The target is the anti-anti-sigma factor from Cohnella, possibly a single domain of it.

Target sequence: MKCDIRREDGTVTVVLSGRIGVAEAVELRHRLFPELTAGILGVLLRMDEVADLDSSGLGLLLALRNLSADIGATFEIKNAGAWLGPKLGAVGLASR

Starting nanobody (VHH) binder, numbered sequentially along the chain: QVQLVESGGALVQPGGSLRLSCAASGFTVRNYPMRWYRQAPGKEREWVATILPRTGYPAYEDSVKGRFTISRDDARNTVYLQMNSLKPEDTAVYYCAKATPNYGRSTPEYSWGQGTQVTVSS

Predicted complex (target, then binder):
């Protein structure tokens, strides 16, 4: 699993790649949640290079969306592949 | 019905102070992220400050840090922006906003007041 985090103009952009299972979800929580502070206006996840995502990974994405909503930030997932889009839709997450 | 009414805007000299108020009705301000934005003539509306629900933890845009303070009076259901050391660059219409969560899709649904004019000039 690879995770690149950038902050620009109040937007936190996260580029994720590889497999996101239990261990990866724990690591991402530790890295990402501190970035979502009151000064953040938006969160953008790029997932086009995510190869696999289990229920732990989906749980992390839901937690990120909920935290983003709690601080009033936008939350957007971009470039989910054909295999991933249906999984995201099934739990109420939309990709563009 | 959600309503936000800003007040306290005025003409002030550089270095002066103002306190803006945002009286809210139709919801409890403590339960939502509340924000101040401003819009100068010919410019896009820009974020100024946020106060988080419950804890009241604040955040500020860099150019106002140390000069502006966002606060909340839960008993009066009112959000404030204390503005000190005002500069001509702070001249704008100031808007209060409620950020309603919009899970998983787009920008939070914002409810806006009508704005209050702040003018800083000699």
């Amino acid at each position: 699993m690879k995770c690149d985090i950038r902050r620009e103009d109040g937007t936190v952009t996260v580029v994720l790649s590889g497999r996101i299972g239990v261990a990866e979800a724990v690591e991402l929580r530790h890295r990402l949640f501190p970035e979502l502070t009151a000064g953040i206006l938006g969160v953008l996840l790029r997932m086009d290079e995510v190869a696999d995502l289990d229920s732990s990974g989906l749980g992390l994405l839901l937690a990120l969306r909920n935290l983003s909503a709690d601080i009033g930030a936008t939350f957007e997932i971009k470039n989910a592949g054909a295999w991933l889009g249906p999984k995201l839709g099934a739990v109420g997450l939309a990709s563009r | 019905q959600v309503q936000l009414v800003e007040s306290g805007g005025a003409l002030v000299q550089p270095g002066g102070s103002l306190r803006l108020s945002c009286a809210a009705s139709g919801f409890t301000v403590r339960n939502y992220p509340m924000r101040w934005y401003r819009q100068a003539p010919g410019k896009e509306r820009e974020w100024v400050a946020t106060i988080l629900p419950r804890t009241g933890y604040p955040a500020y845009e860099d150019s106002v840090k140390g000069r502006f303070t966002i606060s909340r009076d839960d008993a009066r259901n009112t959000v404030y922006l204390q503005m000190n050391s005002l500069k001509p660059e702070d001249t704008a219409v100031y808007y209060c906003a409620k950020a309603t969560p919009n899970y998983g899709r787009s920008t939070p649904e914002y409810s806006w007041g009508q704005g209050t004019q702040v003018t800083v000039s000699s």

All structures here are computer models, and every effect on binding is predicted from them rather than measured.

The first variant changes the binder's Tyr110 to His, in CDR3, and is a poorer predicted binder than the starting design. Tyr110 only grazes target Gly72, yet with histidine there the nanobody cannot be placed reliably on the target. So marginal a contact does not explain the loss. The starting design remains the template, the best design so far, from which the next variant is made.

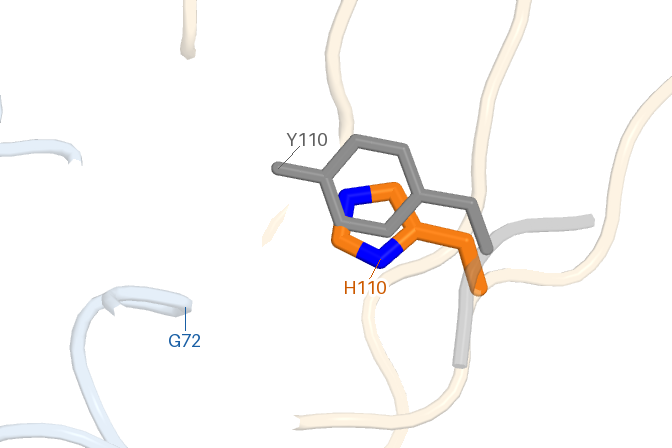
Binder Tyr110 to His beside target Gly72, with the old side chain in gray, the new one in orange and the target in blue. Here and below, any dashes link polar atoms that lie close in one sampled model; only those that persist from model to model count as bonds in the text.

Changing Ala99 to Val, also in CDR3, is predicted to improve binding greatly. Alanine hardly reaches target Gly72, whereas valine packs against it. Glycine leaves its backbone exposed, and valine's two extra methyl groups probably fill the space above it. Elsewhere, binder Tyr103 gains a backbone hydrogen bond to target Arg65, while binder Thr107 and Pro108 lose their packing on target Thr74 and Gly72, respectively. This variant becomes the template.

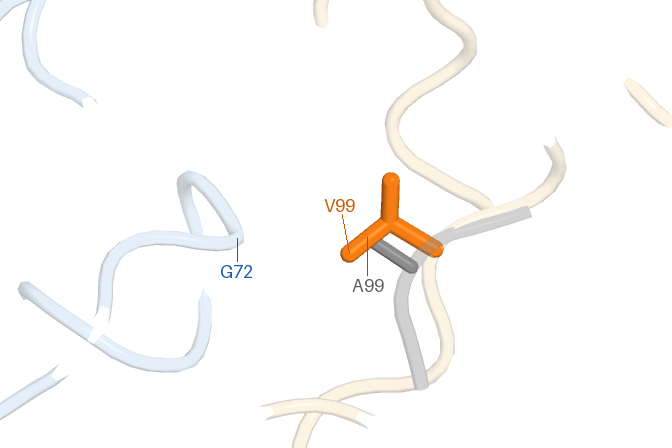
Binder Ala99 to Val, shown with target Gly72.

The next variant combines Pro58 to Ala in CDR2 with Pro101 to Gly and Tyr103 to Asn in CDR3, and predicted binding is sharply reduced. In the template, Pro101 rests on Ala69 of a target helix. Binder Tyr103 lies along the same helix at Arg65, Asn66 and Ala69, with hydrogen bonds to Arg65 and Asp70. Neither replacement keeps a stable contact, although binder Thr107 regains target Thr74. Position 58 stays at the fringe of target Ala38. Losing the hold on the helix is the likely cause, but the substitutions cannot be judged separately. None is kept.

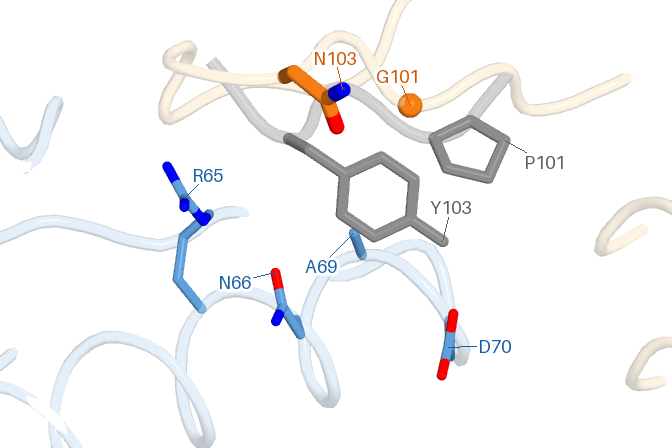
Binder Tyr103 to Asn and Pro101 to Gly, with target Arg65, Asn66, Ala69 and Asp70.

Together, Leu52 to Gly, Gly104 to Ala and Tyr110 to Ile are predicted to be strongly deleterious. Leu52, in CDR2, bridges target Ala38 and Ile71, while the two CDR3 residues only brush target Arg65 and Gly72. The variant has no dependable binding pose, so its contacts cannot be read. Removing the leucine side chain plausibly leaves a gap in the hydrophobic packing, though the other substitutions may contribute. The template stands.

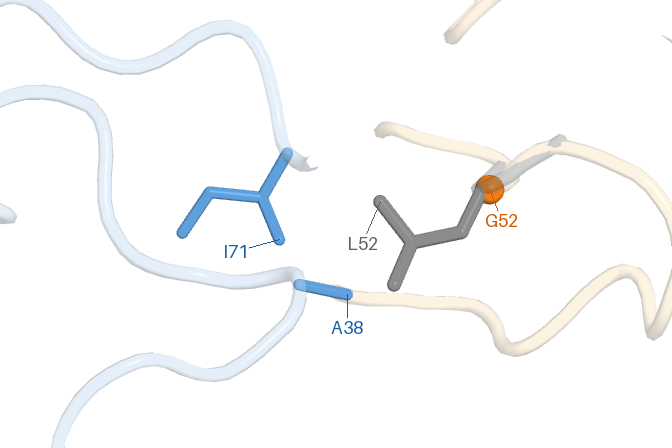
Binder Leu52 to Gly, overlaid on the template's pose, with target Ala38 and Ile71.

With Pro58 to Thr, in CDR2, predicted binding is improved. Both residues make only glancing contact with target Ala38, so the contacts offer no explanation. Threonine frees the backbone from proline's ring and may let the neighbouring CDR2 residues settle more comfortably. Thr58 joins Val99 in the template.

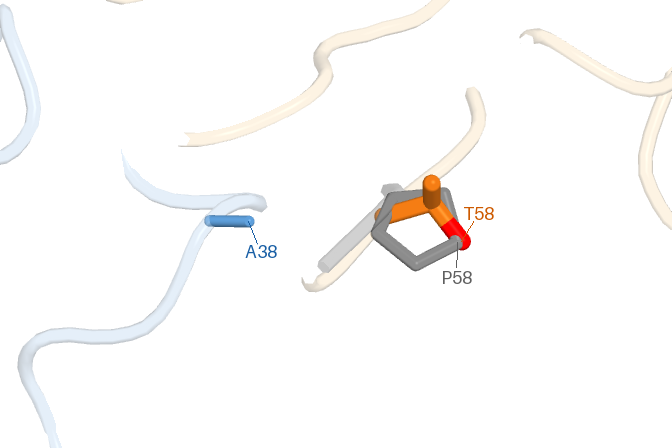
Binder Pro58 to Thr, next to target Ala38.

Substituting Leu52 to Asp is predicted to impair binding severely. Leucine's packing on target Ala38 and Ile71 gives way to a complex that cannot be modelled with confidence. A carboxylate is costly to remove from water, and these two nonpolar side chains offer nothing in return, which probably accounts for the result. Leu52 stays.

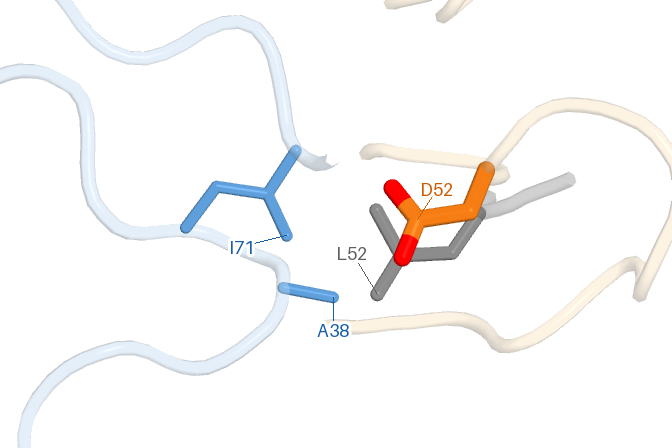
Binder Leu52 to Asp, with target Ala38 and Ile71.

Val99 to Leu gives a poorer predicted binder. Leucine still sits against target Gly72, as valine does, but binder Pro108 loses its contact with target Ala73. The longer side chain may nudge the adjoining part of CDR3 away from this target loop. The template keeps valine.

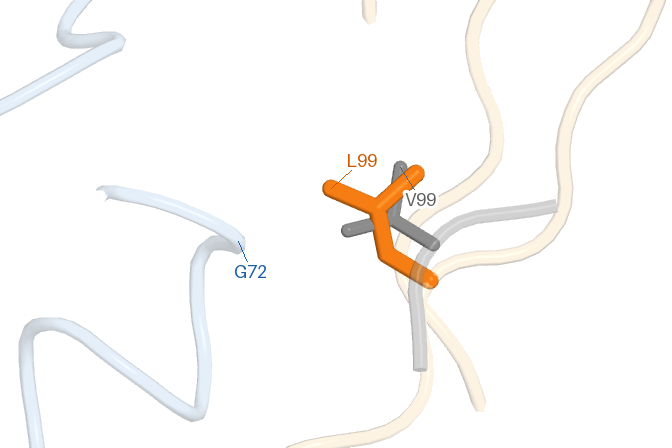
Binder Val99 to Leu, beside target Gly72.

Predicted binding is greatly reduced by Leu52 to Gln. No reliable pose emerges to replace the one in which leucine meets target Ala38 and Ile71. Glutamine is uncharged and close to leucine in size, so the trouble with aspartate probably goes beyond charge: this patch seems to suit polar groups poorly. The substitution is dropped.

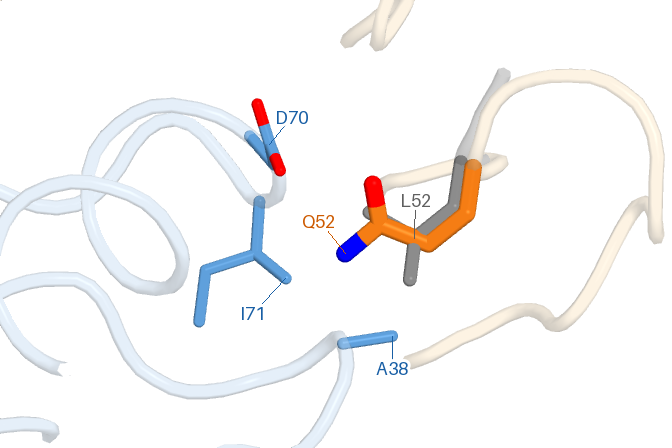
Binder Leu52 to Gln, with target Ala38, Asp70 and Ile71.

In CDR1, Pro33 to Ile is predicted to be neutral. Either residue packs against target Ile71. Binder Arg35 picks up packing on target Gly72 while binder Val99 loses it, an exchange that may roughly cancel out. Position 33 appears to tolerate another aliphatic side chain, but with no advantage the template retains proline.

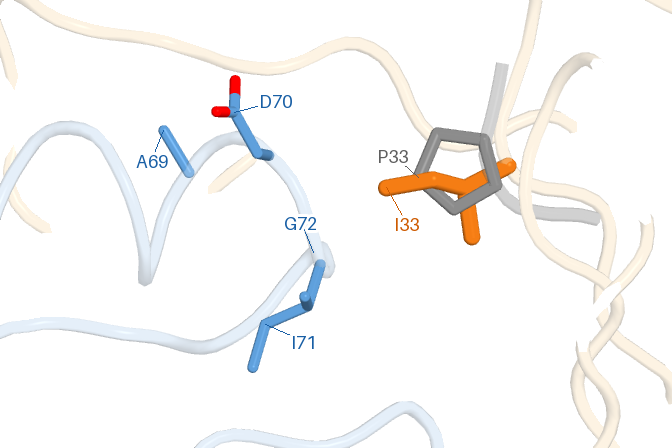
Binder Pro33 to Ile, with target Ala69, Asp70, Ile71 and Gly72.

A variant carrying Leu52 to Tyr, Thr100 to Asp and Tyr103 to Arg is a much poorer predicted binder. Its position on the target is uncertain. Binder Thr100 has no lasting contact in the template, but Leu52 covers target Ala38 and Ile71, and Tyr103 covers the target helix. A bulky ring may crowd the first site, and arginine at the second could be repelled by target Arg65. No single substitution can be blamed, and all are discarded.

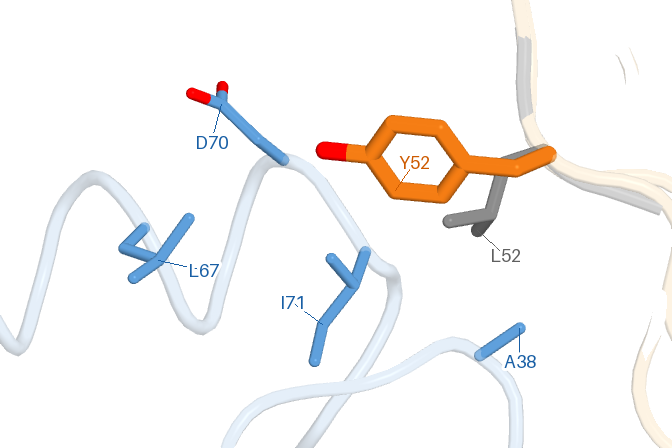
Binder Leu52 to Tyr, overlaid on the template's pose, with target Ala38, Leu67, Asp70 and Ile71.

On its own, Tyr103 to Leu is predicted to be highly deleterious. Leucine preserves the backbone hydrogen bond and the packing with target Arg65, but loses the packing on target Asn66 and Ala69 and the hydrogen bond to Asp70. New contacts from binder Pro33 to target Gly72 and from binder Ser106 to target Glu76 do not compensate. Hydrophobicity alone seems insufficient here, where tyrosine supplies both a broad ring to lie on the helix and a hydroxyl at its tip. Tyr103 is retained.

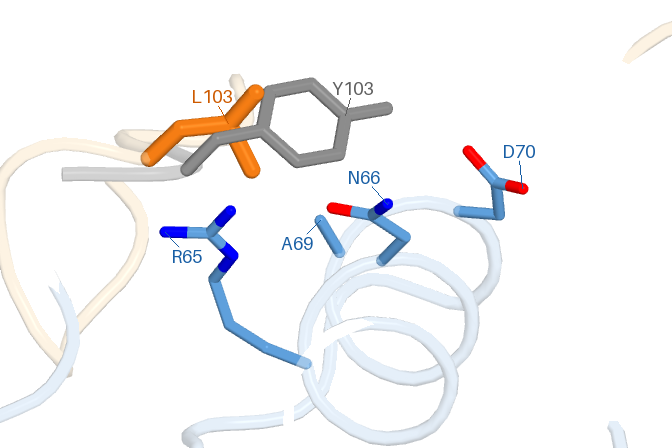
Binder Tyr103 to Leu, with target Arg65, Asn66, Ala69 and Asp70.

Combining Pro33 to Leu, Pro101 to Leu and Thr107 to Ser is predicted to impair binding greatly. The original residues touch target Ile71, Ala69 and Thr74, respectively, and the variant yields no trustworthy pose. Replacing two prolines may loosen CDR1 and CDR3 while adding bulk at close contacts, and serine lacks threonine's methyl group. Their individual effects are unresolved, and the template is unchanged.

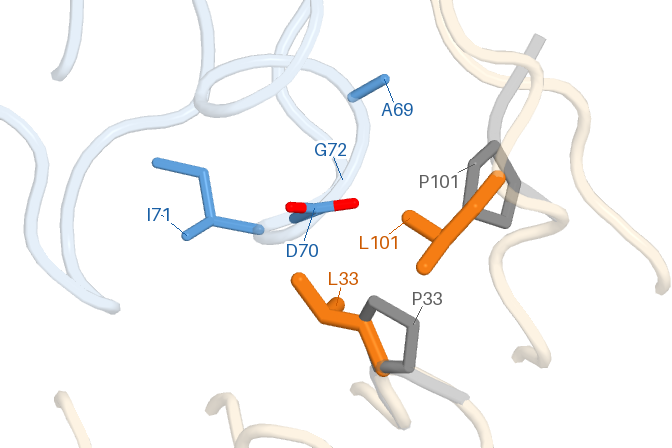
Binder Pro33 to Leu and Pro101 to Leu, overlaid on the template's pose, with target Ala69, Asp70, Ile71 and Gly72.

When Thr50 to Val, Val99 to Ala and Ser106 to Gly are made together, predicted binding is much reduced. The modelled complex is too uncertain to show new contacts. In the template, Thr50 skims target Ala38, Val99 covers target Gly72, and Ser106 forms a backbone-to-backbone hydrogen bond with Phe75 in a target strand. Returning to Ala99 undoes an earlier large gain and probably contributes. Glycine could still form the backbone bond, but its flexibility may make that pairing harder to hold. The variant is set aside.

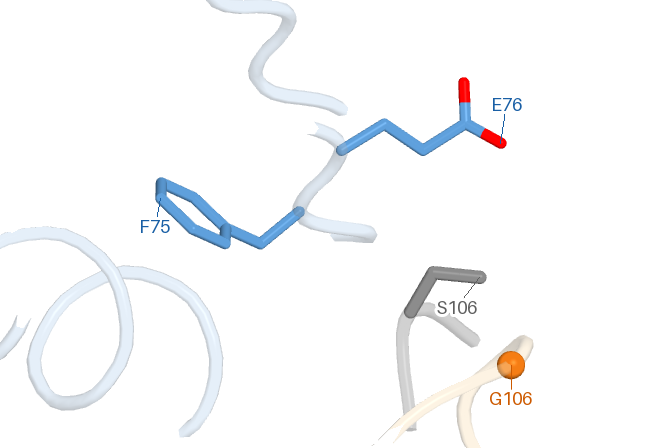
Binder Ser106 to Gly, overlaid on the template's pose, with target Phe75 and Glu76.

Pro108 to Thr, in CDR3, is predicted to be deleterious. Proline lies against target Ala73 and Thr74, whereas threonine contacts Gly72 instead. The rigid ring probably helps hold this stretch of CDR3 where the target loop runs into the strand. Pro108 stays in the template.

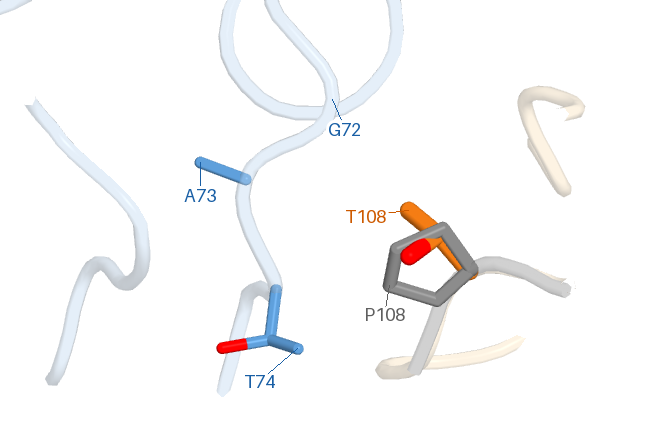
Binder Pro108 to Thr, with target Gly72, Ala73 and Thr74.

The variant with Asn31 to Ser and Pro33 to Val in CDR1, plus Tyr57 to Ser in CDR2, is a better predicted binder. Valine takes over proline's contact with target Ile71, and binder Arg35 gains packing on target Gly72. Position 31 has no persistent contact before or after, and position 57 stays at the edge of target Ala38. A subtly better fit of CDR1 is possible, but the same Arg35 contact appears in the neutral Ile33 variant, so the contacts do not settle the cause. All three substitutions enter the template as a group.

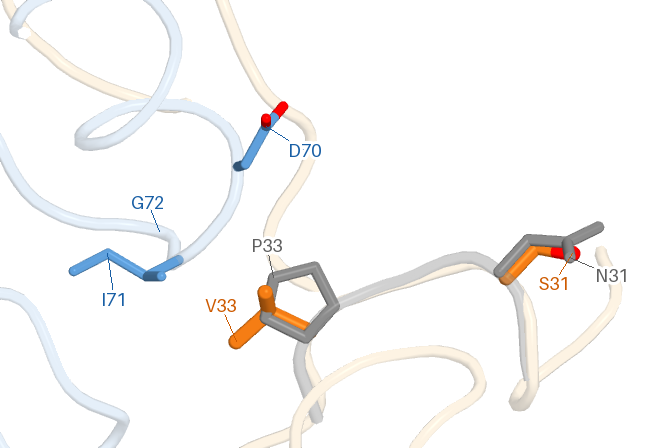
Binder Pro33 to Val and Asn31 to Ser, with target Asp70, Ile71 and Gly72.

Val99 to Ile leaves predicted binding essentially unchanged. Both side chains rest on target Gly72. Isoleucine branches at the beta carbon, like valine, while leucine branches farther out and fares worse in an earlier template. This suggests that bulk near the backbone is what suits the site. Val99 is kept.

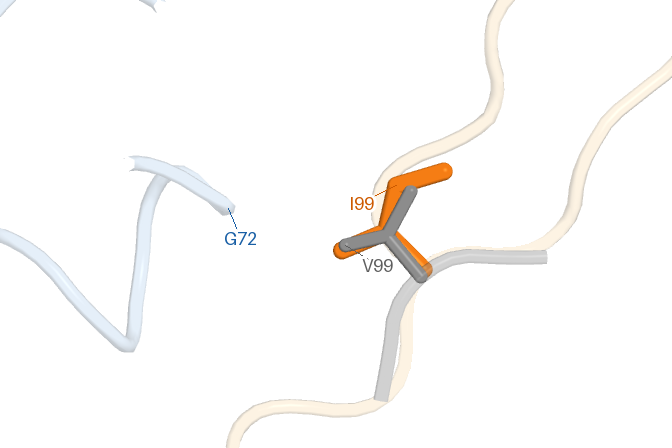
Binder Val99 to Ile, shown with target Gly72.

Thr50 to Leu, Ala59 to Val and Pro101 to Tyr are jointly predicted to be very deleterious. In the current template, Thr50 and Ala59 of CDR2 both pack against target Ala38, and Pro101 against target Ala69. Each substitution enlarges a residue already in contact, and no well-defined pose results. Crowding is a reasonable inference, though it cannot be assigned to one position. None is carried forward.

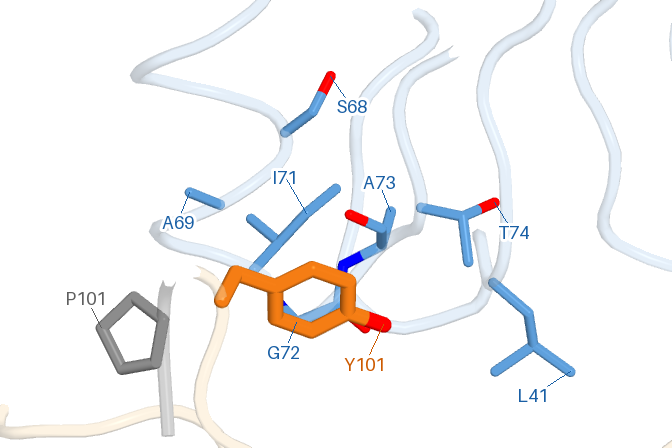
Binder Pro101 to Tyr, overlaid on the template's pose, with target Leu41, Ser68, Ala69 and Ile71 through Thr74.

The single substitution Leu52 to Val makes a far poorer predicted binder. Valine keeps the contact with target Ala38 but no longer reaches Ile71. Since it is also nonpolar and only one carbon shorter, the result suggests that position 52 needs enough length to span both target residues. The template keeps leucine.

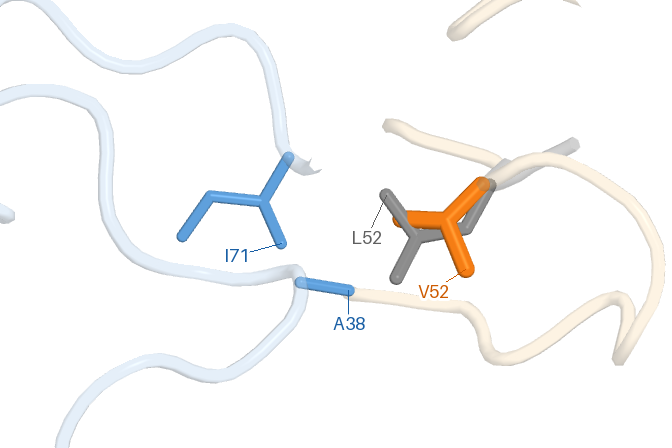
Binder Leu52 to Val, with target Ala38 and Ile71.

Making Arg35 to Lys, Leu52 to Gly and Tyr103 to Phe at once is predicted to impair binding severely. In the template, Arg35 hydrogen-bonds to the backbone of target Ile71 and Gly72, but the variant cannot be positioned with any certainty. Lysine may not reproduce arginine's spread of hydrogen-bond donors, glycine cannot bridge target Ala38 and Ile71, and phenylalanine has no hydroxyl for target Asp70. Any of these could contribute, and the variant is not adopted.

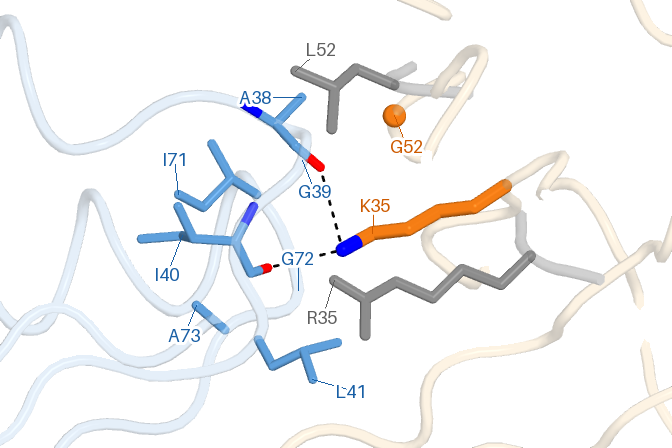
Binder Arg35 to Lys and Leu52 to Gly, with target Ala38 through Leu41 and Ile71 through Ala73.

The best design overall carries Asn31 to Ser, Pro33 to Val, Tyr57 to Ser, Pro58 to Thr and Ala99 to Val. It is a far better predicted binder than the starting design, and its interface is modelled with confidence.

Final sequence: QVQLVESGGALVQPGGSLRLSCAASGFTVRSYVMRWYRQAPGKEREWVATILPRTGSTAYEDSVKGRFTISRDDARNTVYLQMNSLKPEDTAVYYCAKVTPNYGRSTPEYSWGQGTQVTVSS

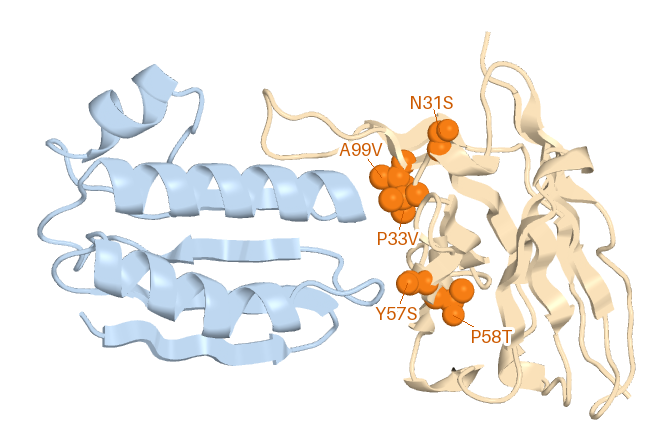
The whole final complex, with the target in pale blue, the binder in pale orange and the side chains that differ from the start as orange spheres.

Against this target, the predictions favor a binder that fits closely around the target's Ile71 and Gly72. That means a beta-branched aliphatic residue at binder position 99, where valine and isoleucine do about equally well and alanine and leucine do worse. Binder position 33 meets Ile71 with valine, proline or isoleucine, and binder Arg35 supplies hydrogen bonds to the target backbone. At binder position 52 the preference is for leucine, which spans target Ala38 and Ile71. Around it, the small binder residues Thr50 and Ala59 flank Ala38, and framework Trp47 covers target Gly39 and Leu41.

In CDR3, the predictions favor Tyr103, with its ring on the target helix and its hydrogen bond to Asp70, and Pro108 against target Ala73 and Thr74. Binder Pro101 on target Ala69, Thr107 on target Thr74 and the backbone of Ser106 paired with target Phe75 complete the interface, although none is tested alone. The clearest things to avoid in the binder are a polar, charged or shorter side chain at 52, leucine at 103, threonine at 108 and histidine at 110. Added bulk at 50, 59 and 101 and new glycines in CDR3 also look unfavorable, but that evidence comes only from combined substitutions.